Biochemist: The target is a Sel1 repeat protein from Spirochaetota, possibly a single domain of it: MIKKGNDKKRTVDSKTRVQLIRKGNEFFTEGNIPAAEKIFLTTDYKDGLVRLGDYYMGKSDIEKACDMYFKSENSSKIEEFCKYSAKVIQKWLKDDDDDAVVDKIIITK

The starting minibinder is: SKEVMEMLMMAMEILKMRKDLKAMMKKGNLSKEDRAEIKSRKKLLRKKVGKFGRKVAKHQARKAGDPALLKMLDELDAILN

Predicted starting complex, target first:
Amino acid sequence: MIKKGNDKKRTVDSKTRVQLIRKGNEFFTEGNIPAAEKIFLTTDYKDGLVRLGDYYMGKSDIEKACDMYFKSENSSKIEEFCKYSAKVIQKWLKDDDDDAVVDKIIITK
Amino acid sequence: SKEVMEMLMMAMEILKMRKDLKAMMKKGNLSKEDRAEIKSRKKLLRKKVGKFGRKVAKHQARKAGDPALLKMLDELDAILN
């Protein structure tokens, strides 16, 4: 696809990758999400990225959930996310409009 | 699949547009040009959100094997853009 410039290839042998993933899973179970996320992104561990997406969904962090599901390339989870987010985004636009009305009322005094 | 990834990319674009718009609306002395730009971006954002919702609905209609609904959604797309 893109091959300009010197991308620094980071290759991790499969034994090292497996060990990193195990550590990432440990961090996730312990609740150390930042550490788990860093490992799952570095190793491109798709199942871990899906679990991060689910985690961020539970926190109502739709933007981060979207990013994790995108990188997971898991079509089933992405489809579920899109169905949910279509409703949520419409609601956000309604709430944003309501906030703007309140701001206008305050400003017009 | 490809359609599913396209839907997600639309969601990502919409989320970014909303974030950028809210940042523009954050205070300061908004000029006439700023207010016009905000209004223009709000209109575009609403169009893209509608298009995203219809794309998701069309995807669901294809999976459910509901060609009448799919046809209705296609006709709506032609009208609404």
């Amino acid at each position: 696809m893109i091959k300009k410039g010197n991308d620094k290839k980071r290759t991790v042998d499969s034994k090292t990758r497996v060990q990193l993933i195990r550590k990432g899973n440990e961090f996730f179970t312990e609740g150390n999400i930042p550490a788990a996320e860093k490992i799952f992104l570095t190793t491109d561990y798709k199942d871990g990225l899906v679990r991060l997406g689910d985690y961020y969904m539970g926190k109502s962090d739709i933007e981060k959930a979207c990013d994790m599901y995108f990188k997971s390339e898991n079509s089933s989870k992405i489809e579920e996310f899109c169905k949910y987010s279509a409703k949520v985004i419409q609601k956000w636009l309604k709430d944003d409009d309501d906030d703007a009305v309140v701001d206008k009322i305050i400003i017009t005094k | 699949s490809k359609e599913v990834m396209e839907m997600l990319m639309m969601a990502m674009e919409i989320l970014k547009m909303r974030k950028d718009l809210k940042a523009m609306m954050k205070k300061g002395n908004l000029s006439k040009e700023d207010r016009a730009e905000i209004k223009s971006r709000k209109k575009l954002l609403r169009k893209k959100v509608g298009k995203f919702g219809r794309k998701v609905a069309k995807h669901q209609a294809r999976k459910a094997g509901d060609p009448a609904l799919l046809k209705m959604l296609d006709e709506l797309d032609a009208i609404l853009n």

Where do they meet?

Structural biologist: The binder's first two helices cover a mostly helical site. The target offers nonpolar C66, F70, I78, F81, C82, I89, W92 and L93, bordered by acidic E63, E79, D96 and D97. All structures and binding effects here are computed, not measured.

Biochemist: The first candidate carries binder swaps V4A+Q60E+K71A. Predicted gain, loss or no change?

Structural biologist: Gain, so this becomes the current lead. A4 keeps valine's contacts with target S75 and I78, E60 still meets target K83, and position 71 stays off the interface. Alanine may fit more easily and glutamate may complement the lysine, but their contributions can't be separated.

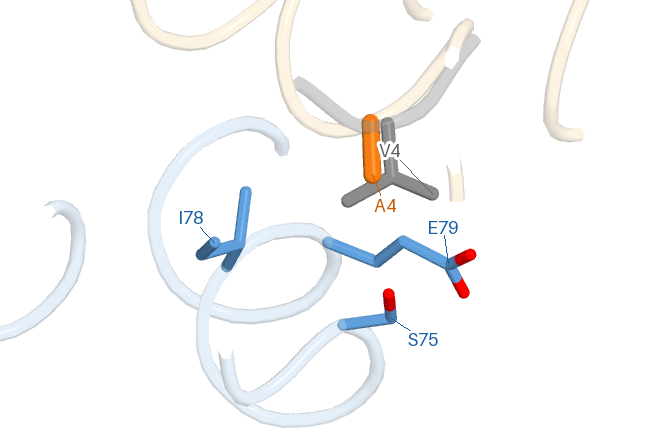
V4A beside target S75, I78 and E79, with the old side chain gray, the new orange and the target blue. Here and below, any dashes link polar atoms that lie close in one sampled model; a bond that most other predictions lack is treated as absent in the text.

Biochemist: How does M12I+V49M stack up against the current lead?

Structural biologist: Behind it, as predicted. Binder position 12 keeps target C66 but loses F70, perhaps for lack of methionine's reach. On helix 2, M49 trades target Q90 for W92.

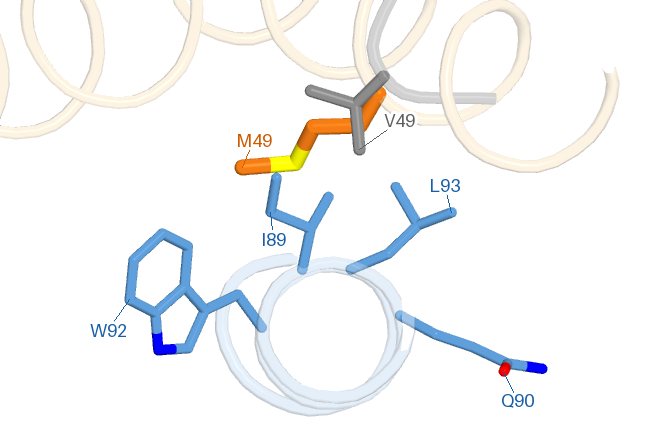
V49M with target I89, Q90, W92 and L93.

Biochemist: True or false: L8Y+V49I changes predicted binding very little.

Structural biologist: False; it deteriorates sharply, with no reliable placement of the binder. Its L8 normally nestles among target C66, F70, I78, F81 and C82, where tyrosine may be too bulky, though V49I could also contribute.

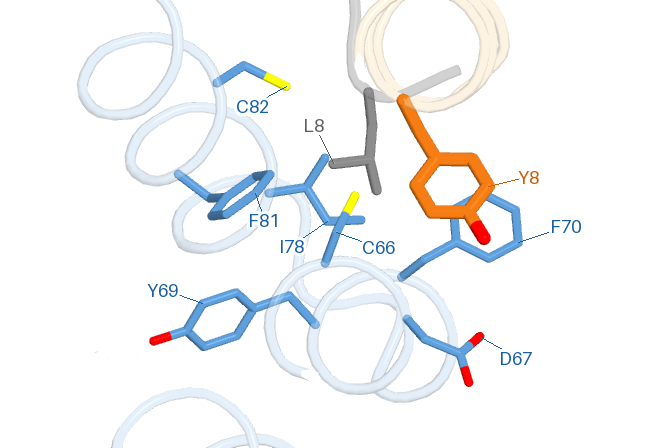
L8Y amid target C66, F70, I78, F81 and C82.

Biochemist: Up, down or flat after R46A+K63G?

Structural biologist: Far down in the prediction, and the binder shifts. R46's salt bridge to target D97 and K63's to target E79 both vanish, plausibly releasing helix 2 at both ends.

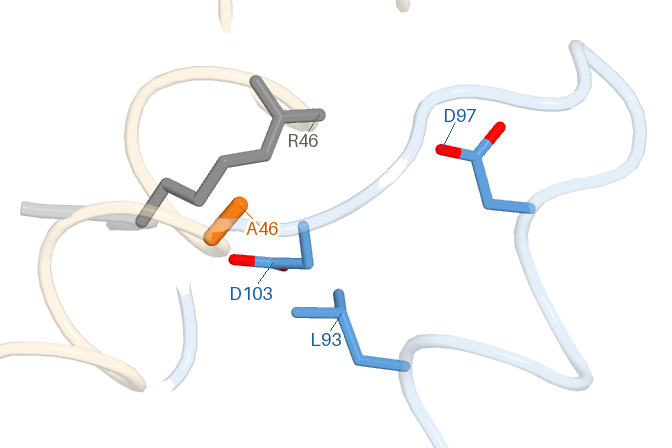
R46A near target L93 and D97.

Biochemist: Gain, loss or no change from L8M+K63R?

Structural biologist: Essentially no predicted change, so the lead stays. M8 exchanges target C66 and C82 for Y69, while R63 preserves the bridge to target E79. Both swaps conserve the side chain's character.

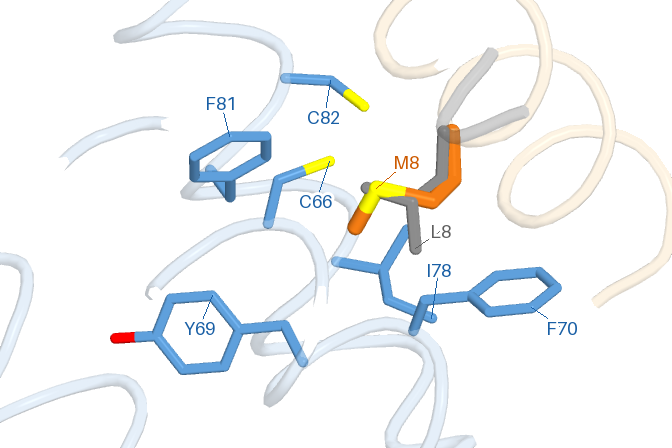
L8M with target C66, Y69, F70 and C82.

Biochemist: How does M9Q+M12L compare?

Structural biologist: Far behind in predicted binding. Binder position 9 still only grazes target F70, and L12 meets target C66 and F70 as methionine does. The contacts don't explain this drop.

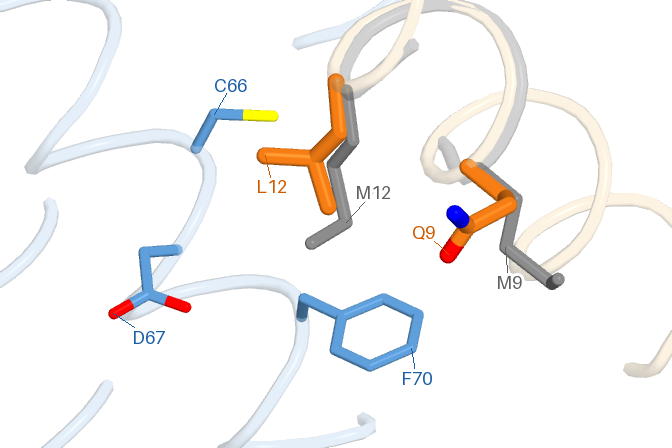
M12L and M9Q near target C66, D67 and F70.

Biochemist: True or false: L8F+R18L+K42Q makes little difference.

Structural biologist: False; predicted binding falls steeply and the arrangement becomes uncertain. Another ring at binder position 8 suggests crowding, but the swaps also replace R18, which rests on target W92, and K42, which skims target D97.

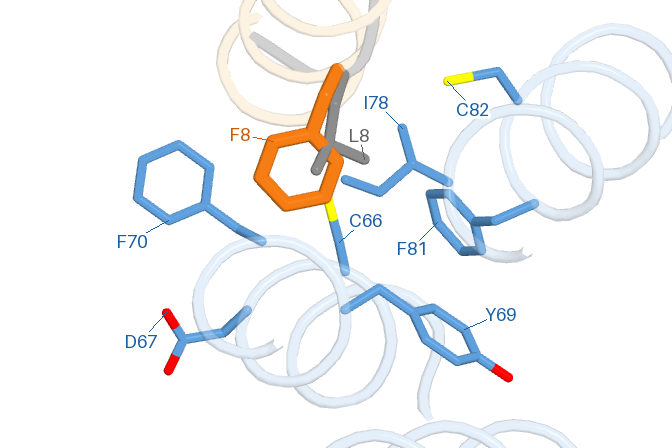
L8F laid onto the earlier design's pose, amid target C66, F70, I78 and F81.

Biochemist: Up, down or flat with A11P+A71K?

Structural biologist: Down, computationally. Binder A11 only brushes target F81 and S85; proline sits against F81 but lacks the backbone NH a helix needs, so may distort helix 1. The restored K71 makes no lasting target contact.

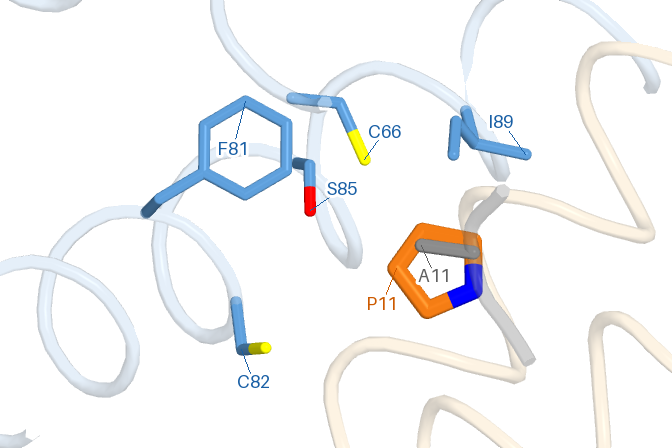
A11P near target F81, S85 and I89.

Biochemist: Gain, loss or no change from M7F+F52L?

Structural biologist: A large predicted loss, with no trustworthy complex. In the lead, binder M7 and F52 both touch target C82, and F52 also covers A86. Adding one ring while removing the other may spoil their shared fit.

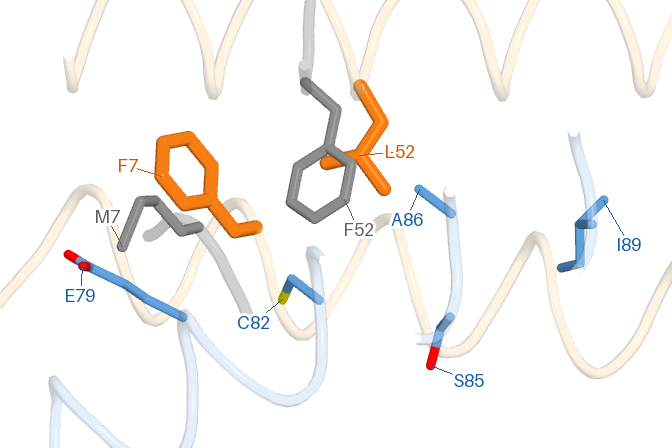
F52L and M7F around target C82, S85 and A86.

Biochemist: Where does K19V+F52P stand against the lead?

Structural biologist: Far behind; the prediction finds no convincing pose. Valine cannot form K19's salt bridge with target E63, and proline removes the ring at 52 while probably straining helix 2.

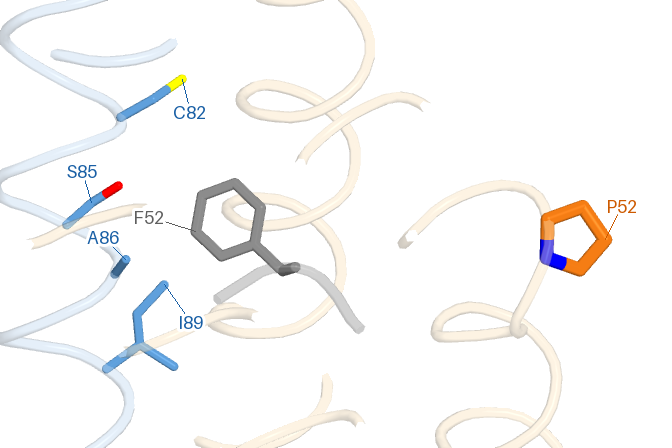
F52P laid onto the earlier design's pose, beside target C82 and A86.

Biochemist: True or false: A4E+R18Y hardly matters.

Structural biologist: False; modelled binding deteriorates greatly, leaving the placement unresolved. Glutamate at binder position 4 would bring negative charge near target E79, a possible repulsion. Tyrosine also replaces the arginine against target W92, so the cause is ambiguous.

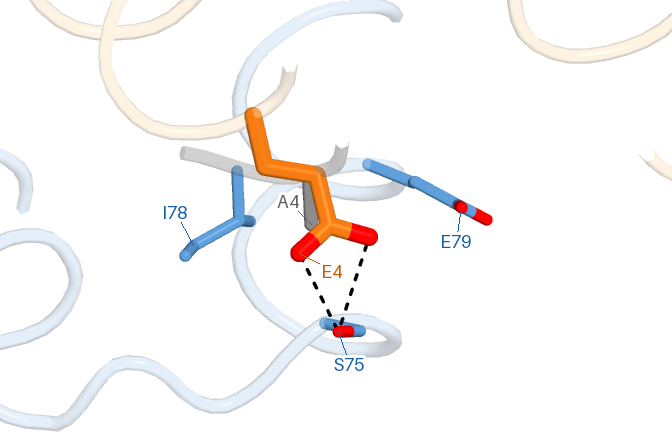
A4E near target S75, I78 and E79.

Biochemist: Up, down or flat after K19R+F52Y?

Structural biologist: Up in the prediction, giving a new lead. R19 retains the bridge to target E63. Y52 keeps the ring against target C82 and A86 and adds hydrogen bonds to S85 and the C82 backbone. Binder K22 also pairs with target D96. The hydroxyl plausibly helps, though it isn't tested alone.

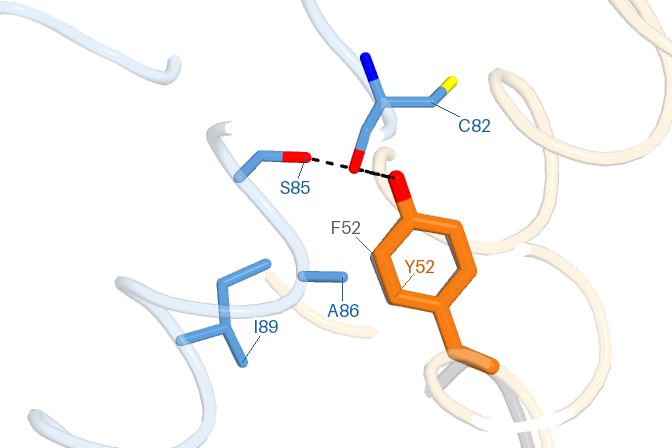
F52Y with target C82, S85 and A86.

Biochemist: Gain, loss or no change from A4Q+K63R?

Structural biologist: A predicted loss. Q4 gains hydrogen bonds to target S75 and E79, and R63 still bridges to E79. However, binder S1 loses its bond to S75, M12 leaves target F70 and L15 leaves C66. The longer glutamine may unsettle helix 1.

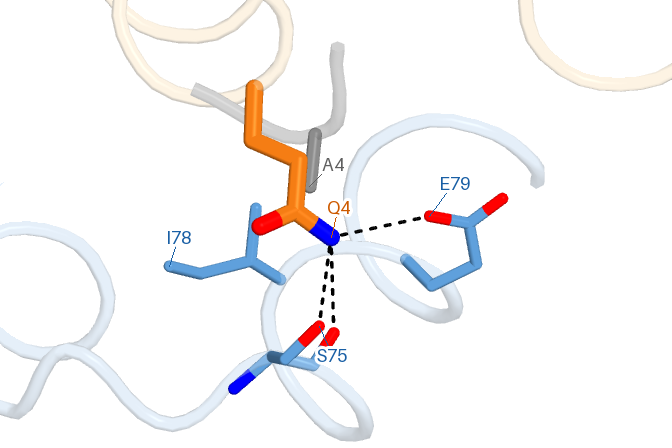
A4Q beside target S75, I78 and E79.

Biochemist: How does L8I+P67K stack up?

Structural biologist: Ahead in predicted binding, so it takes over as lead. I8 keeps leucine's partners and adds target Y69, while binder M9 settles against F70 and M5 against E73. Isoleucine's shape may seat helix 1 better. Position 67 is off the interface, but replacing proline could affect helix 3.

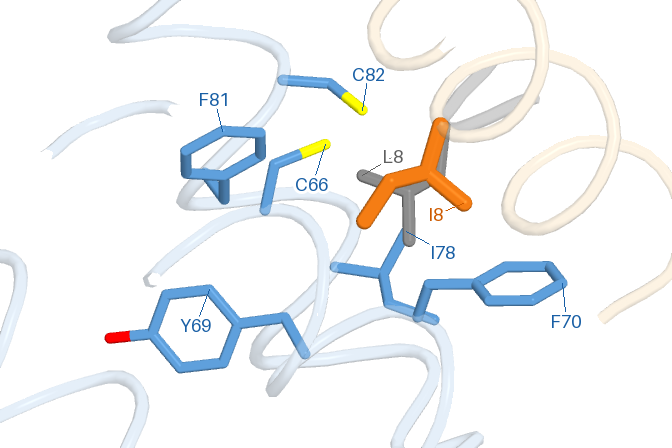
L8I amid target C66, Y69, F70, I78, F81 and C82.

Biochemist: True or false: I14V+M25S+V49S changes little.

Structural biologist: True, as modelled, and the lead stays. V14 still touches target I89, and position 25 remains away from the target. S49 gives up most of valine's contact with target I89, Q90 and L93, but binder Y52 now reaches I89, perhaps compensating.

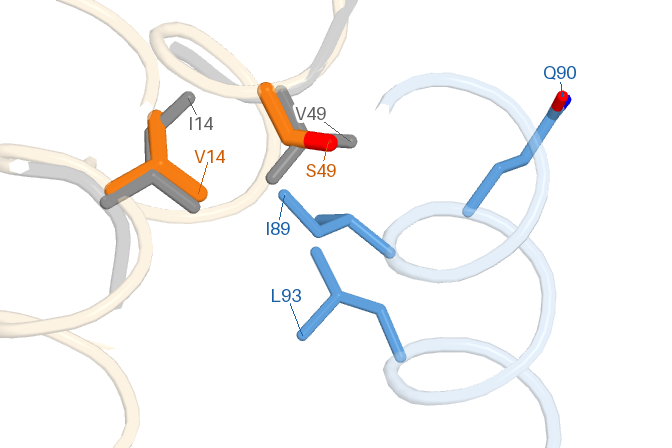
V49S and I14V near target I89, Q90 and L93.

Biochemist: Up, down or flat with R18W+R35L?

Structural biologist: Flat in the prediction, so neither is kept. Binder R18 rests on target W92 and bridges to D96. Tryptophan loses that bridge but spreads over W92, L93 and D96, while binder K42 takes up the pairing. Position 35 has no stable target contact.

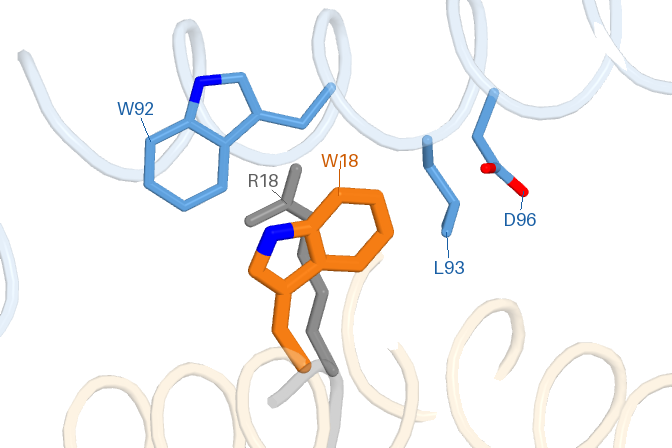
R18W with target W92, L93 and D96.

Biochemist: Gain, loss or no change from I8P+R46K?

Structural biologist: A large predicted loss. K46 preserves arginine's contacts with target L93 and D97, which points suspicion at proline. P8 loses target C66, Y69 and F81, and binder S1 and A4 let go of S75, consistent with a disturbed helix.

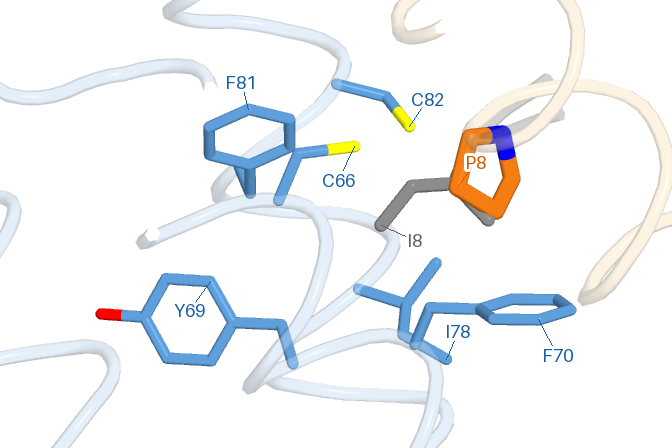
I8P amid target C66, Y69, F70, I78 and F81.

Biochemist: How does M12Y+V56E compare with the current lead?

Structural biologist: Behind it in predicted binding. Y12 loses target F70. E56 keeps valine's neighbours, target C82, K83 and A86, but puts charge on a partly nonpolar patch, and binder H59 loses its hydrogen bond to target E79. Either swap could be responsible.

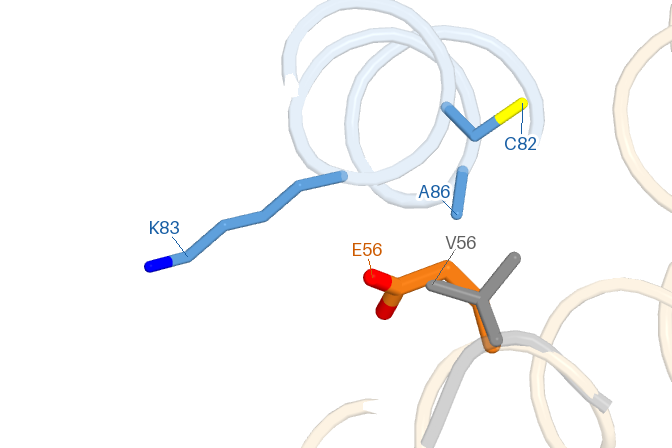
V56E beside target C82, K83 and A86.

Biochemist: Which design comes out best overall?

Structural biologist: The one carrying V4A+L8I+K19R+F52Y+Q60E+P67K+K71A, predicted to bind far better than the start, with a confidently modelled interface: SKEAMEMIMMAMEILKMRRDLKAMMKKGNLSKEDRAEIKSRKKLLRKKVGKYGRKVAKHEARKAGDKALLAMLDELDAILN

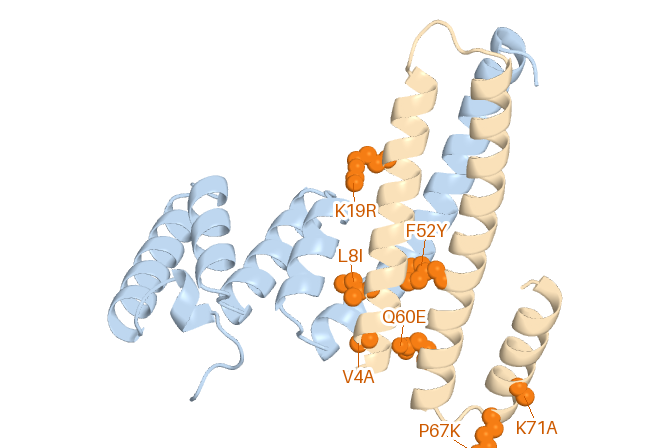
The final complex, with the target pale blue, the binder pale orange and changed side chains as orange spheres.

Biochemist: So what does this target want?

Structural biologist: The predictions favor a nonpolar centre with charged edges, though every swap is judged in combination. On binder helix 1, they favor small alanine at 4, an aliphatic residue at 8, preferably isoleucine, for the pocket around target F70, I78 and F81, and methionine at 12. L15 stays against target I89 and W92 but is never varied. On helix 2, they favor tyrosine at 52, covering target C82 and A86 while bonding to S85, with V56 alongside.

Around the edges, they favor positive residues at binder 19, 46 and 63, facing target E63, D97 and E79, with E60 near target K83. Positions 18 and 49 tolerate some replacements, but not every combination. The predictions argue against rings at 8, long polar side chains at 4, prolines within the contacting helices, and stripping away the flanking salt bridges.